# Nanobody design against a DUF3310 domain-containing protein

The target is a DUF3310 domain-containing protein from unclassified Caudoviricetes.

Target sequence, possibly one domain of the protein: MNKDMVNHPSHYNKGKYEVIDVIEDWRLGFSLGNAIKYIARCEHKGNKKQDLEKAMFYVKRFYEKQIQEPLHEEGYNIKLENVLNDWGLSPMLTLSIYYIYRYALGLEHINIMIEVHRLLSIESEKEE

Starting nanobody, numbered sequentially rather than by an antibody scheme: EVQLVESGGGLVQAGGSLRLSCVASGISLRNSVNAWYRQPPGNERDWVATIDGSDTLYADSVKGRFTVSRDNAKNTLYLQMNSLEPEDTATYYCWDRKYDIWGQGTLVTVSS

The predicted pose of the binder on its target:
Amino acid sequence: MNKDMVNHPSHYNKGKYEVIDVIEDWRLGFSLGNAIKYIARCEHKGNKKQDLEKAMFYVKRFYEKQIQEPLHEEGYNIKLENVLNDWGLSPMLTLSIYYIYRYALGLEHINIMIEVHRLLSIESEKEE
Amino acid sequence: EVQLVESGGGLVQAGGSLRLSCVASGISLRNSVNAWYRQPPGNERDWVATIDGSDTLYADSVKGRFTVSRDNAKNTLYLQMNSLEPEDTATYYCWDRKYDIWGQGTLVTVSS
Repeated sequence: MNKDMVNHPSHYNKGKYEVIDVIEDWRLGFSLGNAIKYIARCEHKGNKKQDLEKAMFYVKRFYEKQIQEPLHEEGYNIKLENVLNDWGLSPMLTLSIYYIYRYALGLEHINIMIEVHRLLSIESEKEE
Repeated sequence: EVQLVESGGGLVQAGGSLRLSCVASGISLRNSVNAWYRQPPGNERDWVATIDGSDTLYADSVKGRFTVSRDNAKNTLYLQMNSLEPEDTATYYCWDRKYDIWGQGTLVTVSS
């Protein structure tokens, strides 16, 4: 039994870091902002696979259209580490947010979104 | 057989140090992404640290006290834990992205 007994953290966050505040602070546009939204909510709504498919759609859209967004290499006010600790997501979802954040910092090439899509796909396949 | 096995847990007084090991067998940690998580008694599993190549990231509660590292030659992931506090009491798990697998965990108890 190698799977985490708690495959779905019991809550999305404790009200410390709201999804919309994170999206706005990290200056994410429409596609990546929606990707973050669906990643963050998928373990709370009882329709995780559908939410992950929506996140995958927006990640794929971002990559396929080669969307350009401002990058802020000096960082953002809301720290990634605090969001990850607050949201308590599965490891695949945590890595997905980590890579999106690194892209927003200018630390990753847009091709990282291929890996984000793959991580989300793996996580969605754990659902029935 | 593919597995991760944690070791190095135990009872330690506050302020003390422990080094956890996670030995991989049947898989290679080379070029993977690995993480440490911990589950305090009666609580959910919390993220602790991630290592991705030379990049490392830590939860704020452990930053500056814990260090994650990997020895590819020994196929082993490490967590060096210094300045331990009672709040660090938990079962510690390692995770591997390549195979999406967990170890069985090693218990760390920090007494005051």

All structures and binding effects described here are computed predictions, not measurements.

## CDR2 and the target's Leu80–Asn85 helix

With Leu57→Trp in the nanobody's CDR2, predicted affinity is lower than for the starting design, which serves as the baseline. Leucine rests against the target's Leu80, Glu81 and Tyr98. The tryptophan variant cannot be placed reliably on the target, so its contacts are unknown, but a broad, rigid indole may fit poorly where a compact aliphatic group sat.

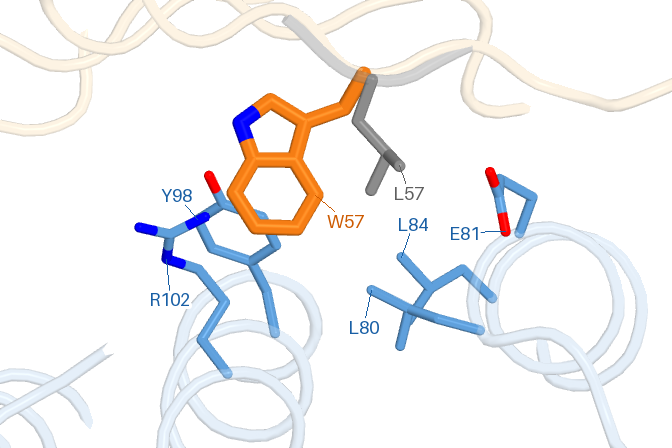
Leu57→Trp laid onto the baseline pose near Leu80, Glu81 and Tyr98, with the old side chain gray, the new one orange and target residues blue. Each close-up shows one of several predicted models, with close polar atoms joined by dashes; some don't hold up in repeat predictions, and the text doesn't count them.

The double replacement Leu57→Phe + Tyr58→Lys is predicted to diminish binding. It puts a ring in place of the same leucine and a positive charge at the next CDR2 position, where tyrosine only grazes the target's Glu81. No dependable binding mode emerges, and the loss cannot be assigned to either replacement.

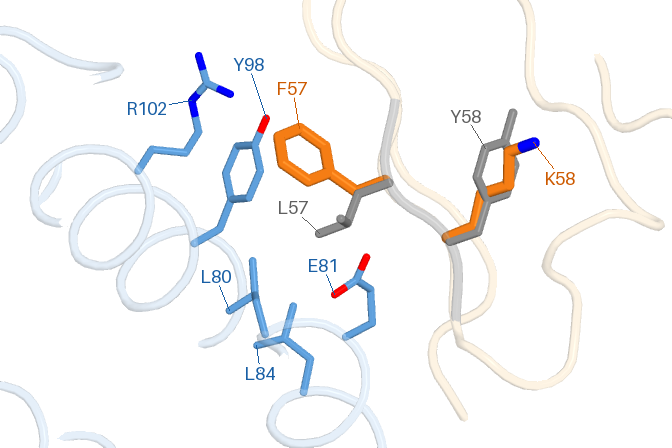
Leu57→Phe + Tyr58→Lys laid onto the baseline pose, with the target's Leu80, Glu81, Leu84, Tyr98 and Arg102.

Tyr58→Arg on its own is inferior by the score. A cation might seem a natural partner for the target's Glu81, yet the variant's placement is uncertain. Tyrosine's marginal contact does little to explain the result; its ring may instead help to support the nanobody's own structure.

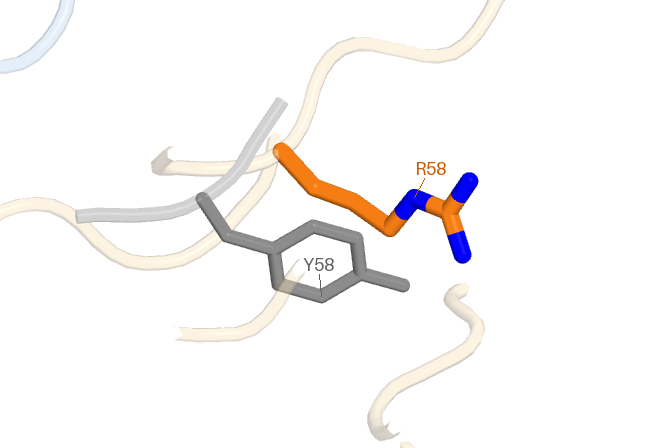
Tyr58→Arg, with no target residue near enough to be drawn.

## Charged and polar contacts of CDR3 and CDR2

Predicted affinity falls with Arg97→Phe in CDR3. The arginine lies along the target's Met92, Leu95 and Leu119 and forms a salt bridge with Glu115, but it also sits near the like-charged Arg118. Phenylalanine removes both the attraction and the repulsion, and the complex is left without a trustworthy pose. Hydrophobic neighbors alone apparently do not make this a good site for a ring.

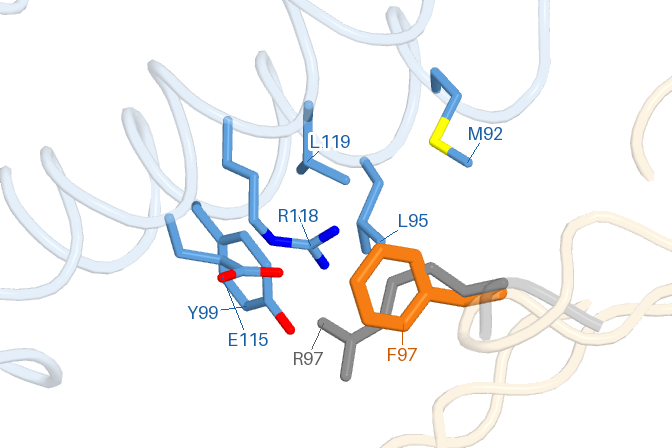
Arg97→Phe among the target's Met92, Leu95, Glu115, Arg118 and Leu119.

Asp100→Asn, also in CDR3, gives lower predicted affinity. Aspartate touches the target's Met92 and pairs with Lys126, whereas the asparagine variant has no well-defined position on the target. Since the two side chains are almost the same shape, the missing negative charge is the likely cause.

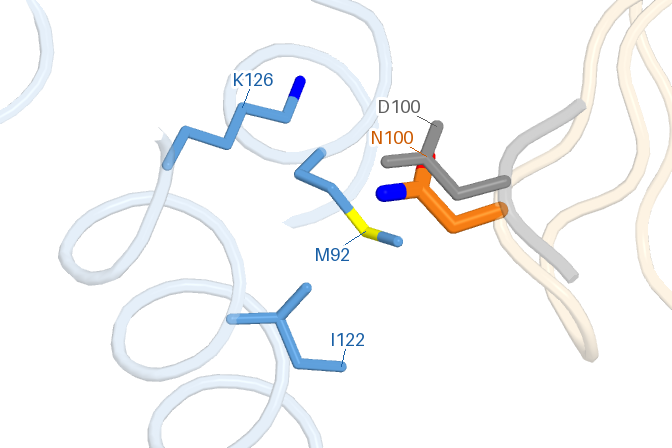
Asp100→Asn beside the target's Met92, Ile122 and Lys126.

In CDR2, Asp52→Gln is inferior to the baseline by the score. Aspartate makes a hydrogen bond to the target's Tyr99. Glutamine can form such bonds too, but its extra methylene may carry the polar group out of position. That remains a guess, because the variant's modelled complex is unreliable.

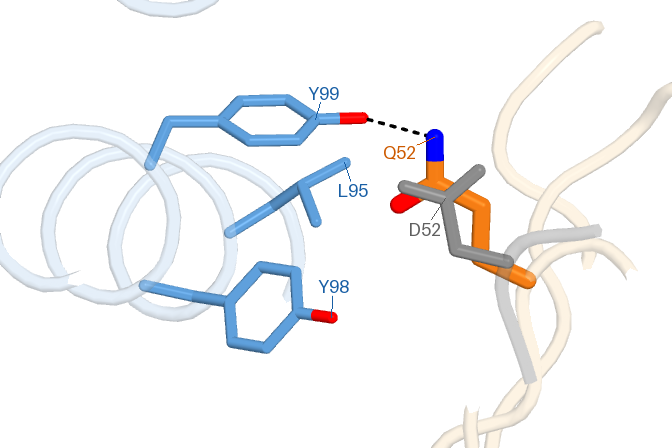
Asp52→Gln near the target's Leu95, Tyr98 and Tyr99.

Ala59→Asp, at the end of CDR2, is predicted to diminish binding. Alanine just brushes the target's Asn85, and with aspartate no convincing pose is found. Adding an acid near the target's Glu81 could be unfavorable, though no modelled contact confirms this.

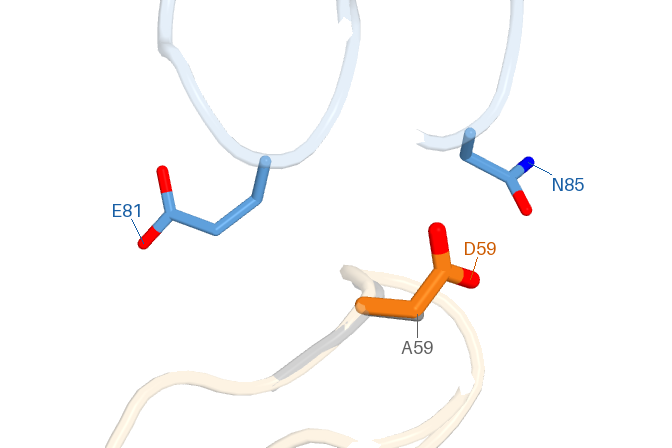
Ala59→Asp laid onto the baseline pose, with the target's Glu81 and Asn85.

With Arg97→Glu in CDR3, predicted affinity rises sharply, and this variant becomes the baseline. Reversing the charge swaps the roles of two target residues: Arg118 becomes a salt-bridge partner, while Glu115 becomes the nearby like charge. Glutamate still lies against Leu95 and Leu119 but no longer against Met92. One attraction and one repulsion are present either way, so the gain may reflect better pairing geometry or simply a shorter side chain.

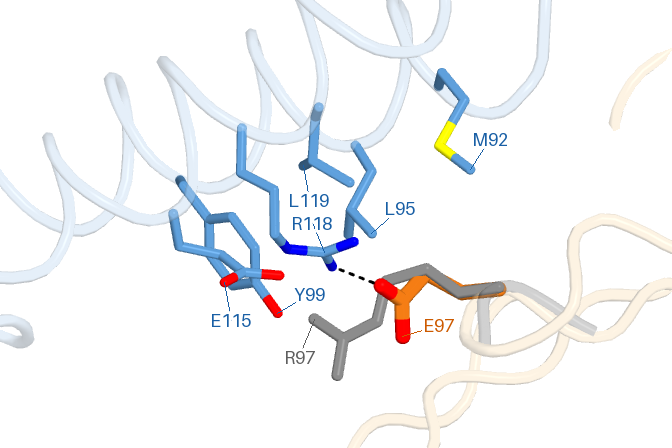
Arg97→Glu with the target's Leu95, Glu115, Arg118 and Leu119.

Asp100→Gln has lower predicted affinity than this baseline. The glutamine leaves the target's Met92, settles against Ile122 and Lys126, and offers Lys126 a hydrogen bond in place of the salt bridge. Elsewhere, the nanobody's Glu97 loses contact with the target's Leu95, and its Asp60 is no longer close to the like-charged Glu81. Both neutral amides fall short at position 100, which suggests that the ionic pair matters.

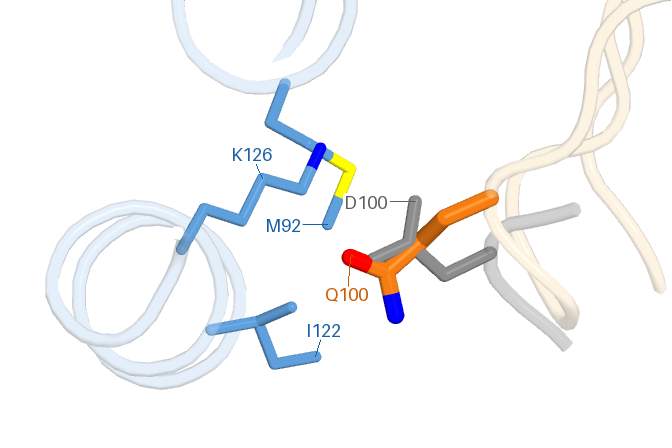
Asp100→Gln next to the target's Met92, Ile122 and Lys126.

## The CDR3 loop and CDR1

Trp95→Tyr, at the base of CDR3, is far inferior by the score. In the baseline, tryptophan covers the target's Pro91 and Met92, and a flat indole is well suited to the nonpolar faces of proline and methionine. The tyrosine variant lacks a credible pose, perhaps because its smaller ring covers too little of this patch.

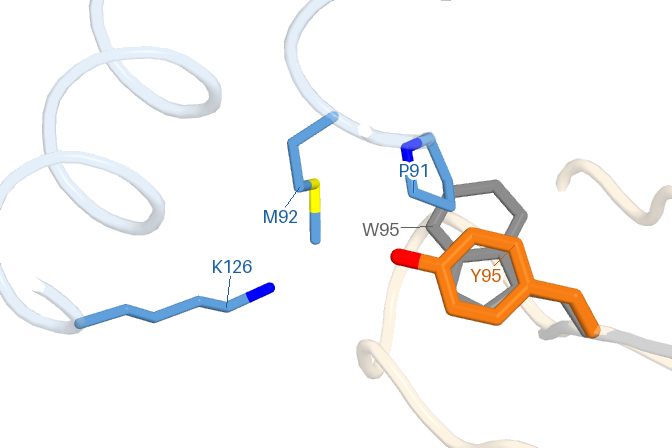
Trp95→Tyr laid onto the baseline pose, with the target's Pro91, Met92 and Lys126.

Asn34→Leu + Tyr99→Lys, in CDR1 and CDR3 respectively, is predicted to boost binding, and both replacements join Glu97 in the baseline. Neither position touches the target consistently, before or after, and the one contact change noted elsewhere is that the nanobody's Leu57 comes away from the target's Tyr98. The contacts therefore do not explain the gain. An indirect effect on loop shape is possible, and neither replacement can be credited alone.

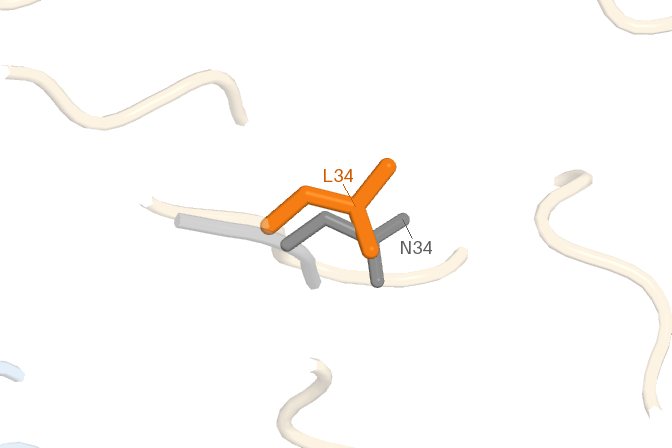
Asn34→Leu, with no target residue within drawing range.

Predicted affinity is much higher with Glu97→Ser, which is carried into the baseline alongside Leu34 and Lys99. Serine gives up the salt bridge to the target's Arg118 and the packing against Leu95 and Leu119, and it removes the like charge near Glu115. It makes only glancing contact with Met92, Leu95 and Arg118. The nanobody shifts on the target, however, and its Trp95 now reaches Leu95 as well. A small residue here probably lets the tryptophan seat more fully, which would outweigh the lost ion pair.

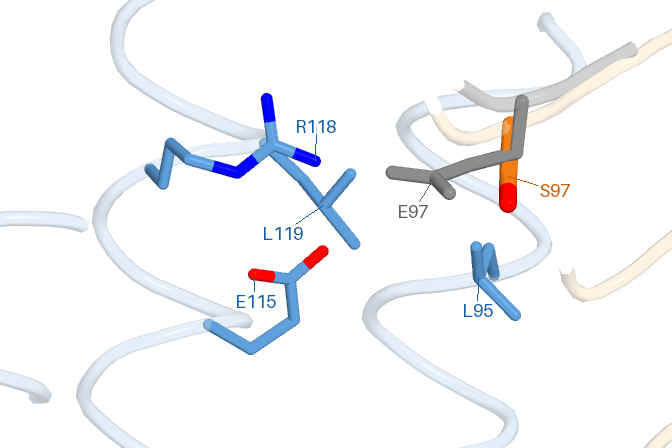
Glu97→Ser near the target's Leu95, Glu115, Arg118 and Leu119.

## The target surface from Leu80 to Arg102

For the CDR2 pair Asp52→Glu + Leu57→Phe, predicted affinity falls steeply. In the current baseline, Asp52 lies against the target's Tyr98, hydrogen-bonds to it and forms a salt bridge with Arg102, with the like-charged Glu108 nearby. Leu57 rests on Leu80 and Glu81. Both replacements add bulk, and the variant cannot be positioned with confidence. Crowding is plausible at either site, but their effects cannot be separated.

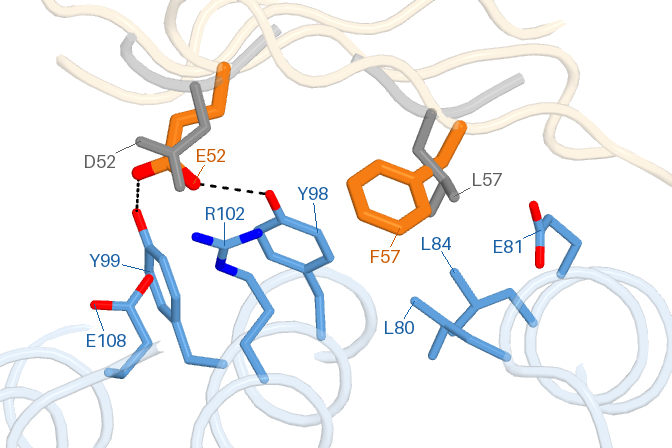
Asp52→Glu + Leu57→Phe with the target's Leu80, Glu81, Tyr98, Arg102 and Glu108.

Trp95→Phe in CDR3 is predicted to diminish binding greatly. Phenylalanine keeps the contacts with the target's Pro91 and Met92 but misses Leu95. The nanobody's framework Trp47 also loses contact with Glu81, and two like-charge pairings disappear without rescuing the variant: nanobody Asp60 with target Glu81, and nanobody Asp100 with target Glu123. Phenylalanine has no hydroxyl, so the problem it shares with tyrosine is probably that a single ring cannot match the indole's reach.

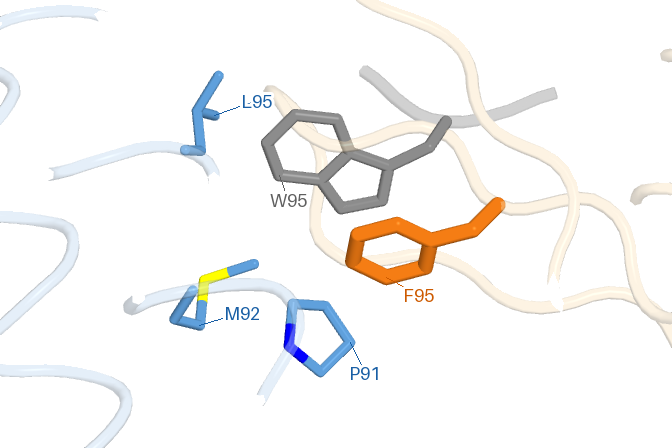
Trp95→Phe against the target's Pro91, Met92 and Leu95.

Leu57→Ile leaves predicted affinity essentially unchanged, and the baseline keeps leucine. Isoleucine sits against the same target residues, Leu80 and Glu81. This CDR2 site seems to accept an aliphatic side chain of this size with either branching pattern.

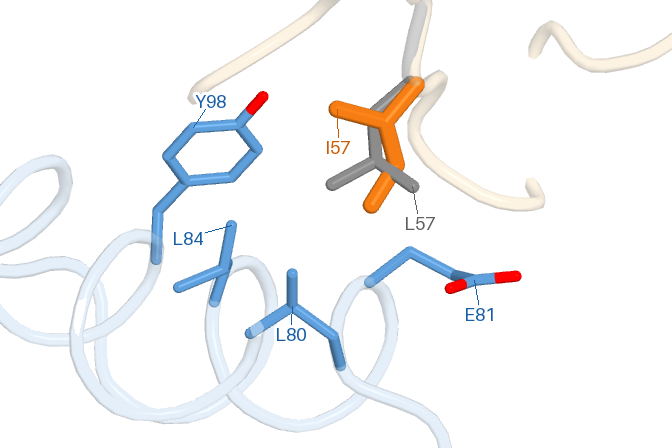
Leu57→Ile beside the target's Leu80, Glu81, Leu84 and Tyr98.

With Asp52→Tyr + Trp95→Asp, predicted affinity is far lower. In CDR2, a large ring displaces the short acid that engages the target's Tyr98 and Arg102. In CDR3, a charge takes the place of the indole over Pro91, Met92 and Leu95. No reliable complex results. The other variants at position 95 suggest that losing tryptophan could be enough, so this one says little about tyrosine at 52.

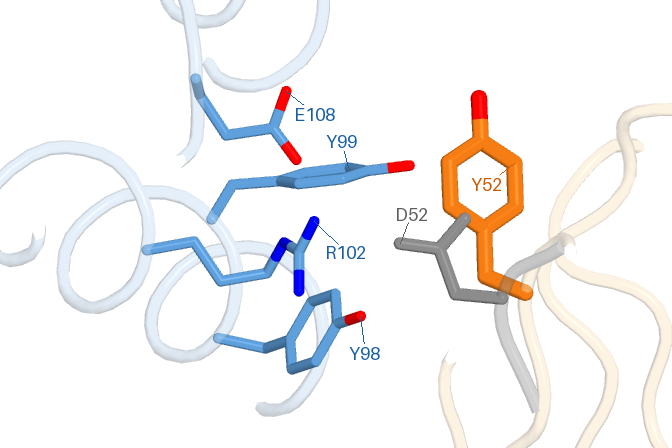
Asp52→Tyr laid onto the baseline pose, with the target's Tyr98, Tyr99, Arg102 and Glu108.

Leu57→Glu is inferior by the score. Glutamate abandons the target's Leu80 and Glu81 to lie against Tyr98 and form a salt bridge with Arg102, and the whole pose moves. In the framework, Asp46 gains contact with the target's Asn85, while Trp47 reaches Leu80 and makes a backbone hydrogen bond to Asn85. In exchange, the nanobody's Tyr37 comes off Pro91, and its Asp52 loses both packing and hydrogen bonding with Tyr98. The new interactions apparently do not repay the loss of the arrangement that leucine supports.

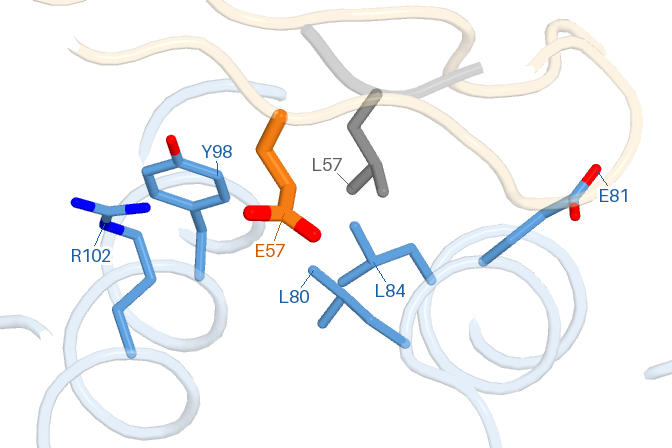
Leu57→Glu among the target's Leu80, Glu81, Leu84, Tyr98 and Arg102.

Predicted affinity drops a long way with Ser97→Tyr in CDR3. Tyrosine makes real contact with the target's Leu95, which serine only skims, so the contacts alone do not account for the loss. Together with the arginine, phenylalanine and glutamate results, it suggests that bulk at this position hinders the best seating of the nanobody.

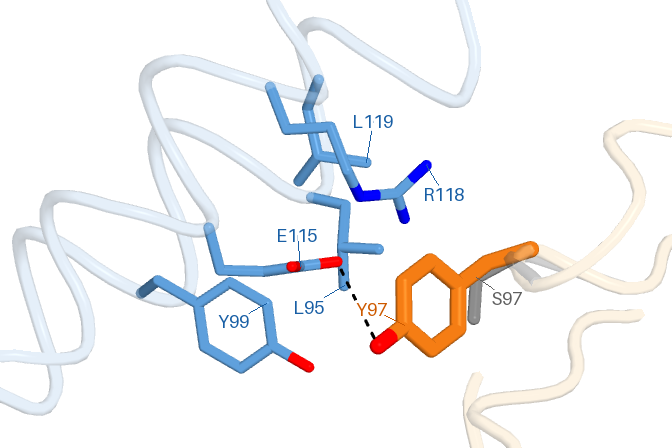
Ser97→Tyr with the target's Leu95, Tyr99, Glu115, Arg118 and Leu119.

Asp52→Asn in CDR2 is about level with the baseline by the score and is not adopted. Asparagine preserves the packing and hydrogen bond with the target's Tyr98. It loses the salt bridge to Arg102 but also the repulsion from Glu108, and the two may roughly cancel. Given the poorer result with glutamine on the starting design, a short polar side chain seems to matter more here than charge.

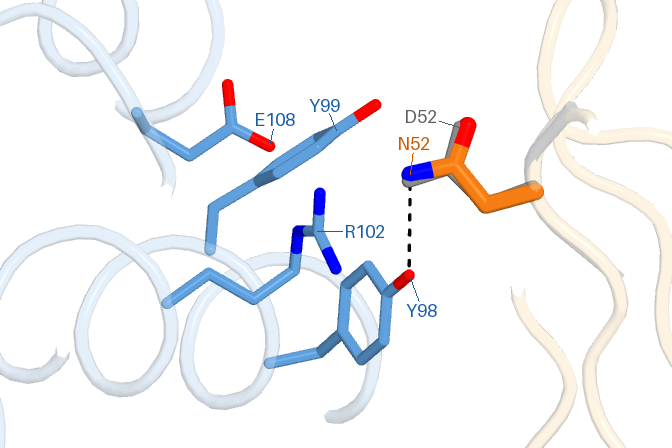
Asp52→Asn near the target's Tyr98, Tyr99, Arg102 and Glu108.

## The whole interface

The best design overall carries Asn34→Leu + Arg97→Ser + Tyr99→Lys relative to the start. Its predicted affinity is much higher, and its interface is modelled with confidence.

Best design: EVQLVESGGGLVQAGGSLRLSCVASGISLRNSVLAWYRQPPGNERDWVATIDGSDTLYADSVKGRFTVSRDNAKNTLYLQMNSLEPEDTATYYCWDSKKDIWGQGTLVTVSS

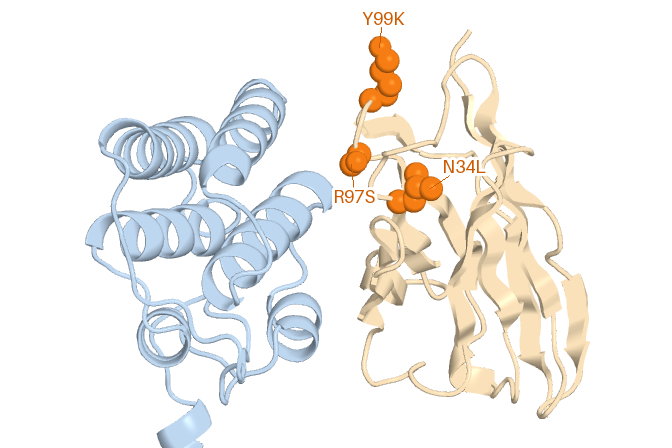
The complete complex, with the target pale blue, the nanobody pale orange and the side chains that differ from the start as orange spheres.

The predictions favor a binder that covers the target's helical patch of Pro91, Met92 and Leu95. Tryptophan at nanobody position 95 is central to this, and smaller aromatics are poor substitutes. The nanobody's Val33 adds contact with Leu95, and its framework Tyr37 and Trp102 add contact with Pro91, although these three are not varied. Position 97 does best with a small, neutral serine, which appears to leave the tryptophan room.

On the CDR2 side, the predictions favor leucine or isoleucine at 57 against the target's Leu80 and Glu81, and aspartate or asparagine at 52 to hydrogen-bond with the target's Tyr98. The nanobody's Trp47, also untested, lies against Glu81 and Leu84. Tyr58 and Ala59 are best retained on present evidence, and Leu34 and Lys99 are favored as a pair for reasons the contacts do not reveal.

Charges are worth judging site by site. The nanobody's Asp100 is preferred over neutral amides opposite the target's Lys126, whereas the salt bridges from positions 52 and 97 appear dispensable. Those from nanobody Asp55 to target Arg102 and from nanobody Lys63 to target Glu81 are present in both the starting and best designs but are not probed. The predictions argue against shrinking Trp95, placing rings or arginine at 97, lengthening the side chain at 52, neutralizing Asp100, or putting an aromatic or acidic residue at 57.